The starting design is a 64-residue minibinder that lays two helices against a DUF4384 domain-containing protein from Empedobacter brevis. All structures and binding outcomes described here are computational estimates, and none has been measured.

Target sequence: MKKFIINSAIFLGNLAAFGQTADTIHLAEINMKPFEKNKMFIENKGRLSQVRVHSASSIATSVLLKKDVLLRGIEFYFGSTDVQLCDEFVSRLLIFDENFLRIIPDNDIYYTIDASLGQKKIFNVEPYNLKLEKNKRYYIGLRFEPSKHCKQFIFQAVNHKNMKTIIDTYISTSTPQNTYNDVGIRYKLYYK

Starting design: MTLEQRVRILTFRFYEEQLKLFLEEVKKAIGGDDKEILKKYAFKFDEAFLENYDEIYEEFKKMQ

On the binder's first helix, F12 nestles among target residues that include V90, Y110 and P146. To either side, binder R8 pairs with target E88 and E145, and binder E16 with target R92 and R143. The second helix runs past the target loop around Y170, and both helices meet a helical stretch of the target bearing F11, L15 and F18. Each design below is made from, and compared with, the best sequence so far, called the parent sequence.

What happens to binding with K35->P and D46->K? On the second helix, binder K35 rests against target T175 and Q177, while binder D46 only grazes target A56.

Prediction: It likely goes up, and both substitutions enter the parent sequence. P35 just brushes target S174, whereas K46 lies against target A56 and T169. Lysine's longer reach may help it span these two loops, although the paired change leaves the credit undivided.

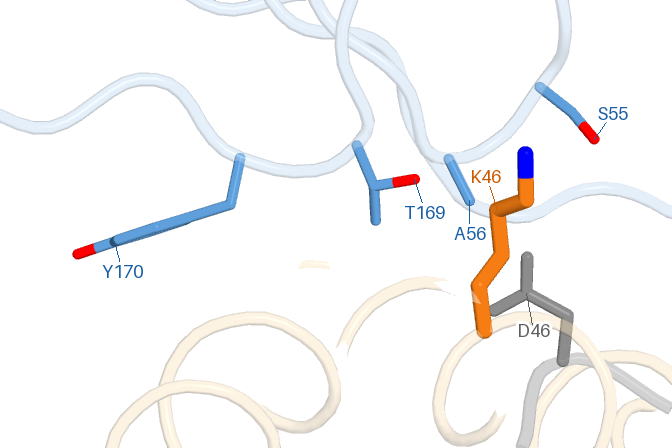
Binder D46->K is shown near target S55, A56, T169 and Y170, with the old side chain gray, the new one orange and target residues blue. Only one of the repeated predictions is pictured each time, with dashes for its possible hydrogen bonds; the discussion ignores those that don't recur across predictions.

Does combining F49->A with I56->L disrupt association with the target? Both sit on the second helix, where F49 contacts target F11 and P146, and I56 contacts target F11 and L15.

Prediction: Yes, association is likely disrupted severely, and the parent sequence stays. No reliable bound arrangement emerges. Losing the ring that bridges two nonpolar target residues is a plausible cause, but the change in branching at position 56 could also contribute.

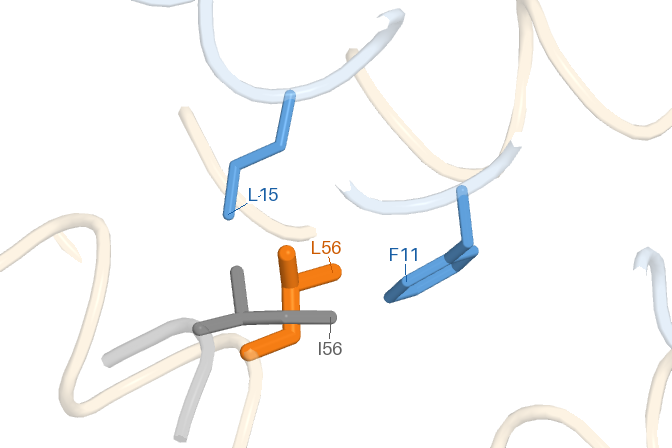
Binder I56->L is shown with target F11 and L15.

What is the expected outcome of E16->Y relative to the parent sequence? On the first helix, E16 forms salt bridges with target R92 and R143.

Prediction: Binding is likely much impaired, so the substitution is dropped. The binder cannot be placed with confidence. Tyrosine removes the negative charge facing the two arginines and adds a bulky ring, and either change could unsettle the site.

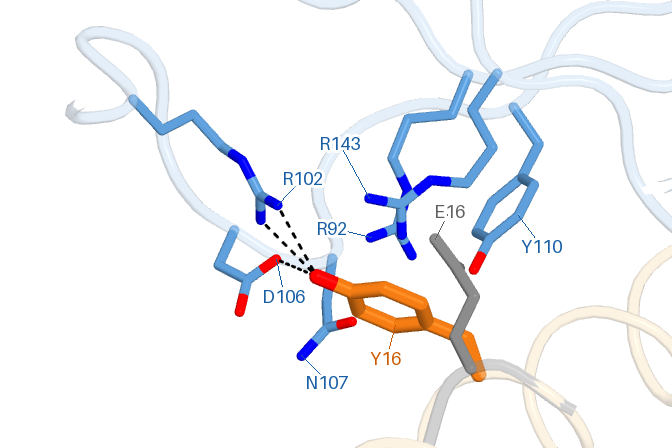
Binder E16->Y is shown with target residues including R92, Y110 and R143.

How does binding respond to F12->L together with L50->F? F12, on the first helix, is surrounded by target V90 to R92, Y110 and R143 to P146. L50, on the second, touches target P146 and S147.

Prediction: It likely falls sharply, and neither substitution is kept. The modelled placement is too uncertain to reveal new contacts. Leucine may underfill one site or phenylalanine may crowd the other, and this design alone cannot separate the two.

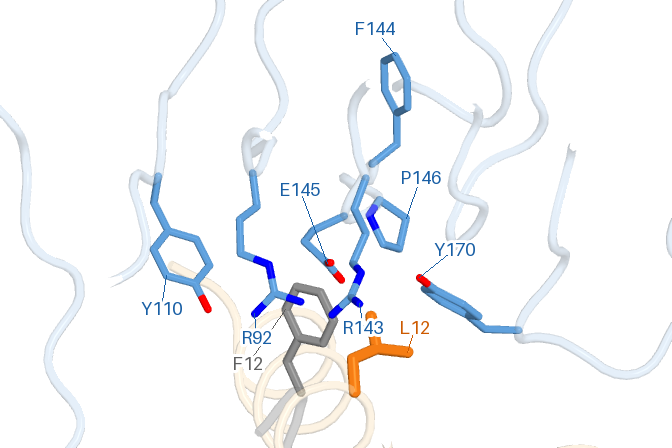
Binder F12->L is shown with target residues including R92, Y110, R143 and P146.

Does E16->K disrupt association? The parent's glutamate lies against target R143 and pairs with both that arginine and target R92.

Prediction: Yes, a severe disruption is expected, and the parent sequence is unchanged. There is no dependable bound structure to inspect. Lysine would bring a positive charge toward two positive side chains, probably turning attraction into repulsion. Like tyrosine, it lacks the carboxylate that these arginines appear to need.

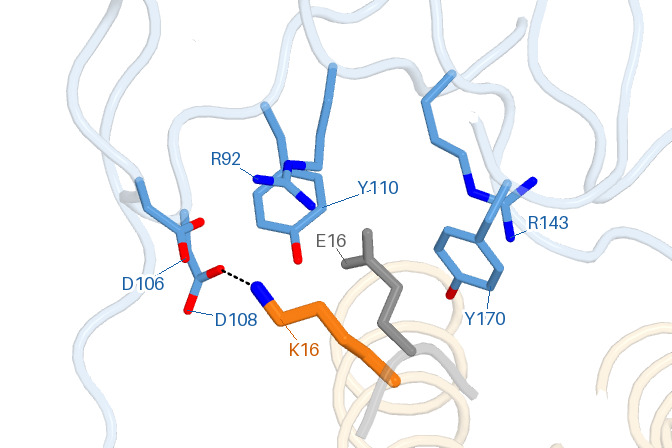
Binder E16->K is shown with target residues including R92, D106, D108 and R143.

How is R8->H expected to compare with the parent sequence? R8 extends from the first helix to form salt bridges with target E88 and E145.

Prediction: Binding is likely far weaker, so arginine stays. H8 touches and hydrogen bonds to target E145, but both salt bridges disappear. Histidine is shorter and mostly uncharged at neutral pH, which probably makes it a poor partner for two glutamates. A new hydrogen bond from binder Y41 to the backbone of target K2 does not appear to compensate.

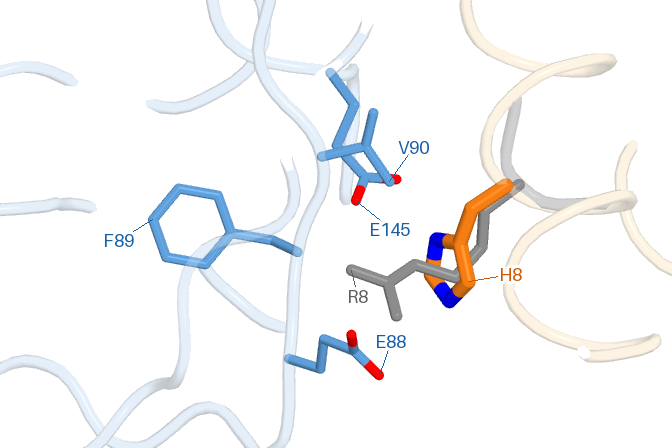
Binder R8->H is shown with target E88, F89, V90 and E145.

What happens to binding in the F43->E design? F43, on the second helix, makes only glancing contact with target T169.

Prediction: It likely stays put, and the substitution is not carried forward. E43 gains a hydrogen bond to target T169 but also sits near the negative charge of target D168. The two effects may cancel, a reminder to judge a new bond together with its surroundings.

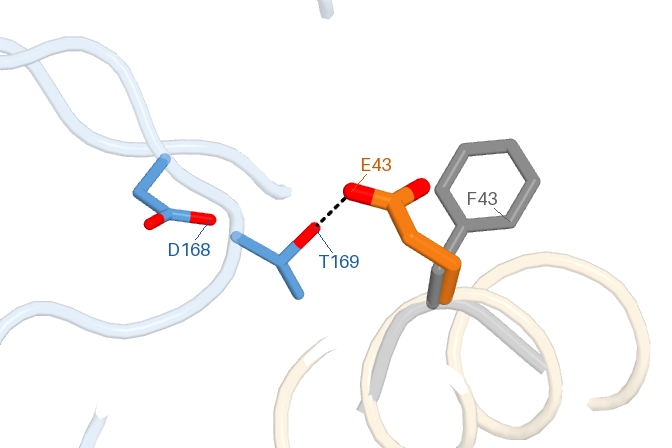
Binder F43->E is shown with target D168 and T169.

Do T11->L and P35->I together disrupt association? T11, on the first helix, has no consistent target contact, and P35 only skims target S174.

Prediction: No, association is likely about the same, and the parent sequence stands. L11 meets target P146 and I35 meets target Q177, while binder Y53 and D54 pick up contacts with target H149. These additions bring no clear predicted benefit, and the contacts alone do not say why.

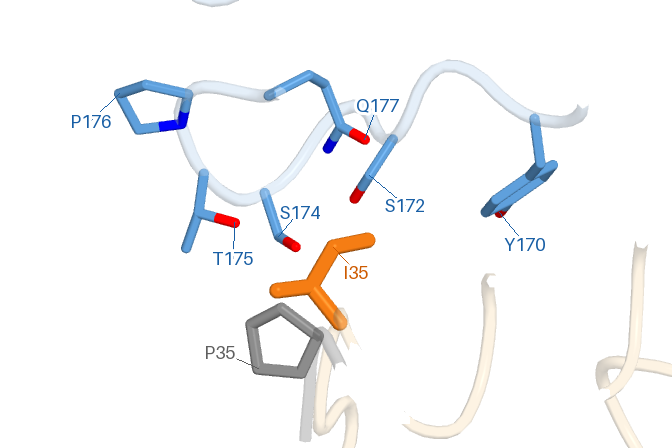
Binder P35->I is shown with target loop residues including S174, T175, P176 and Q177.

What outcome is expected from F12->L alone? The parent's ring fits among target V90, S91, R92, Y110 and the stretch from R143 to P146.

Prediction: Binding is likely greatly impaired, so phenylalanine remains. L12 still reaches target V90, S91, Y110, E145 and P146, but loses R92, R143 and F144. Leucine is hydrophobic too, so the pocket seems to need the size and flat shape of the ring. This substitution could account for the earlier paired loss, though the effect of L50->F remains unknown.

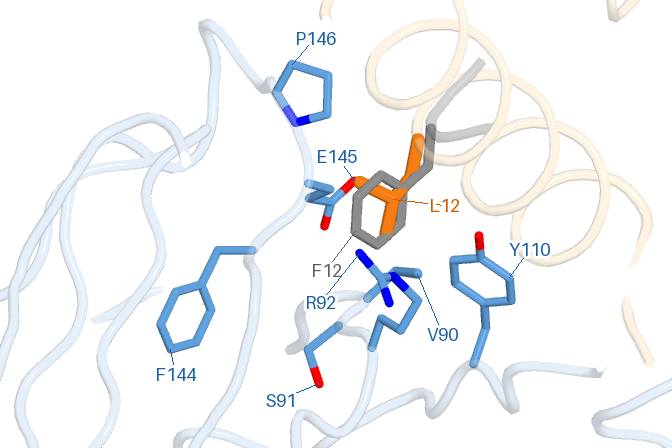
Binder F12->L is shown with target residues including V90, R92, Y110, F144 and P146.

What does F60->V do to binding? Near the end of the second helix, F60 leans on target L15 and F18.

Prediction: It likely changes little, and the parent sequence is retained. V60 scarcely reaches target L15, and binder I56 loses its contact with that residue. Meanwhile, binder L10 meets target F18 and binder R13 hydrogen bonds to the backbone of target T21. These gains may offset the losses, or this peripheral ring may simply contribute little.

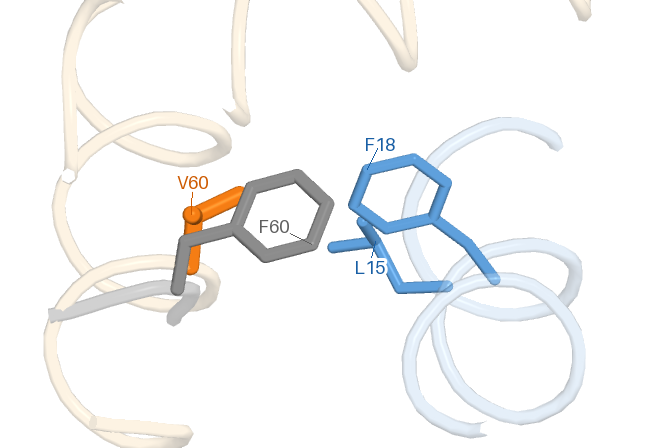
Binder F60->V is shown with target L15 and F18.

Does E16->D disrupt association with the target? The glutamate being replaced bridges the charges of target R92 and R143.

Prediction: No, association is likely promoted, and D16 joins the parent sequence. Aspartate keeps both salt bridges and still lies against target R143. Elsewhere, binder P35 gains contact with target T175 and binder Y53 loses target S147. Alongside the tyrosine and lysine results, this suggests that position 16 needs a negative charge. The shorter side chain may give up less flexibility on binding, but its unchanged partners do not explain the gain.

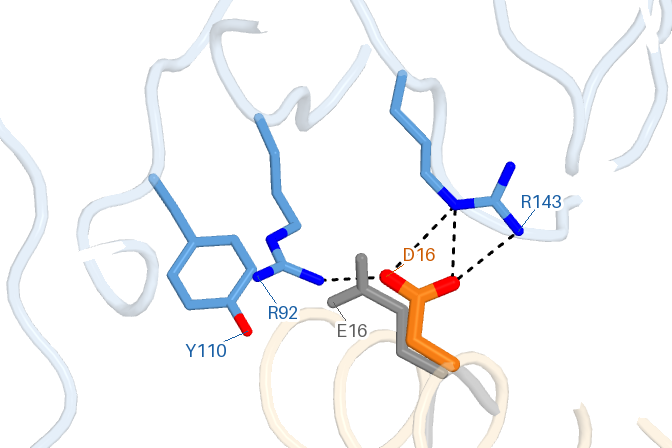
Binder E16->D is shown with target R92, Y110 and R143.

How should I9->W with P35->Y fare against the parent sequence? On the first helix, I9 touches target I25, V90 and Y110. P35 now rests on target T175 and P176.

Prediction: Binding is likely far poorer, and both substitutions are set aside. No trustworthy placement is found. Tryptophan may be too large for the space beside binder F12, but a contribution from the tyrosine cannot be excluded.

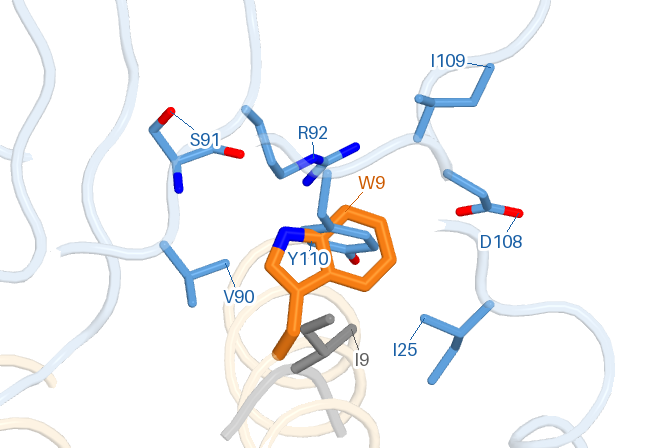
Binder I9->W, with the variant laid onto the parent's pose, is shown with target residues including I25, V90 and Y110.

What happens to binding with P35->V? The proline sits early in the second helix, against target T175 and P176.

Prediction: It likely holds steady, so proline stays. V35 contacts target T175 and Q177, amid scattered gains and losses elsewhere in the interface. This edge of the site seems to accept either compact side chain, with no special need for the proline ring.

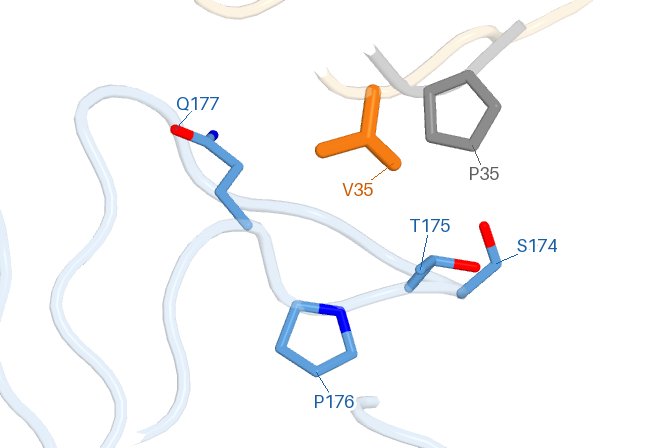
Binder P35->V is shown with target S174, T175, P176 and Q177.

Does K39->E disrupt association? One turn farther along the second helix, K39 hydrogen bonds to target N178.

Prediction: No, association is expected to improve, and E39 is carried into the parent sequence. The glutamate settles against target T169 and hydrogen bonds to both its side chain and its backbone. This grip probably outweighs repulsion from nearby target D168. Glutamate at binder position 43 has the same neighbours but lacks the backbone bond, which may explain why it gives no predicted gain.

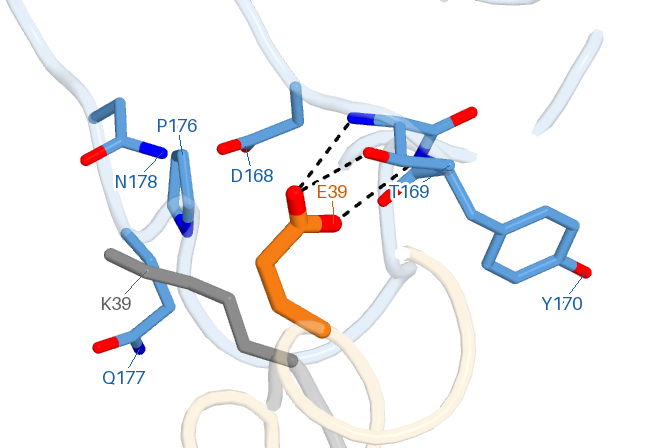
Binder K39->E is shown with target residues including D168, T169 and N178.

What is the expected effect of F45->I relative to the parent sequence? Midway along the second helix, F45 lies against target I6 and F11.

Prediction: Binding is likely comparable, and the parent sequence stays as it is. I45 keeps both partners, while target F11 gains contact with binder Q18 and loses it with binder N52. A branched hydrophobic side chain appears sufficient here, in contrast to position 12.

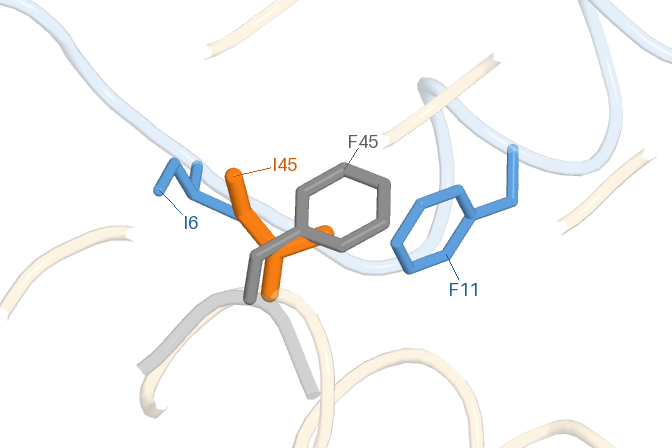
Binder F45->I is shown with target I6 and F11.

How does binding respond to K46->E? K46 rests on target A56 and T169, and hydrogen bonds to target S57 and the backbone of target S55.

Prediction: It likely goes down, so lysine is kept. E46 hydrogen bonds to target S55 and still touches A56, but loses the backbone bond and the contacts with target S57 and T169. Binder Y15 also loses its bond to the backbone of target A56. Lysine can donate a hydrogen bond to a backbone carbonyl, which may suit this loop better than glutamate or the original aspartate.

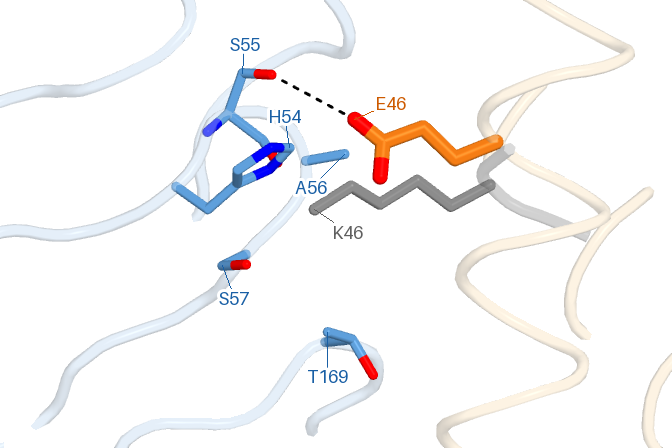
Binder K46->E is shown with target H54, S55, A56, S57 and T169.

Do R6->F and Y15->I together disrupt association? Both lie on the first helix. R6 touches target I25, while Y15 contacts target A56 and P146 and hydrogen bonds to the A56 backbone.

Prediction: Yes, association is likely badly disrupted, and neither substitution is adopted. The bound arrangement is too uncertain to interpret. Isoleucine lacks tyrosine's reach and hydroxyl group, which offers one explanation, but the change at position 6 may share the blame.

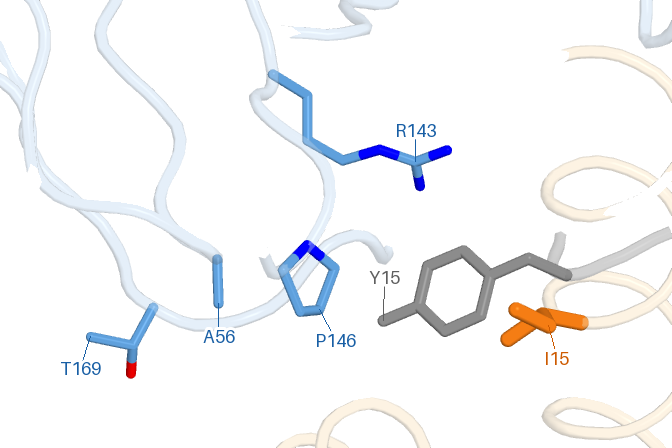
Binder Y15->I is shown with target A56, R143, P146 and T169.

The best design overall carries E16->D, K35->P, K39->E and D46->K. It is predicted to bind far better than the starting design, and its interface is modelled with confidence.

Final design: MTLEQRVRILTFRFYDEQLKLFLEEVKKAIGGDDPEILEKYAFKFKEAFLENYDEIYEEFKKMQ

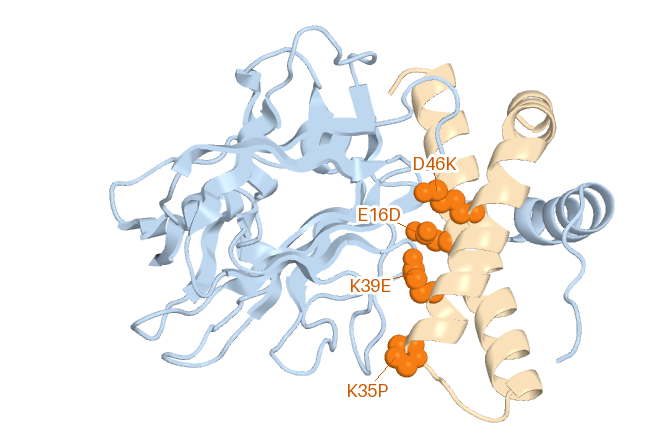
The whole final complex is shown with the target pale blue, the binder pale orange and the side chains that differ from the start as orange spheres.

Against this target, the predictions favor a first helix with an aromatic anchor between two opposite charges. Binder F12 fills the pocket lined by target V90, Y110 and R143 to P146. Binder R8 pairs with target E88 and E145, and an acid at position 16, preferably aspartate, pairs with target R92 and R143. On the second helix, they favor side chains that hydrogen bond to target loop backbones: glutamate at 39 for target T169, and lysine at 46 for target S55.

The predictions leave more freedom elsewhere on the binder, accepting proline or valine at 35, glutamate at 43, isoleucine at 45 and valine at 60. They support keeping I9, Y15 and F49, though each is changed only alongside another residue. They argue against shrinking F12 to leucine, replacing R8 with histidine, removing the negative charge at 16, or placing glutamate at 46.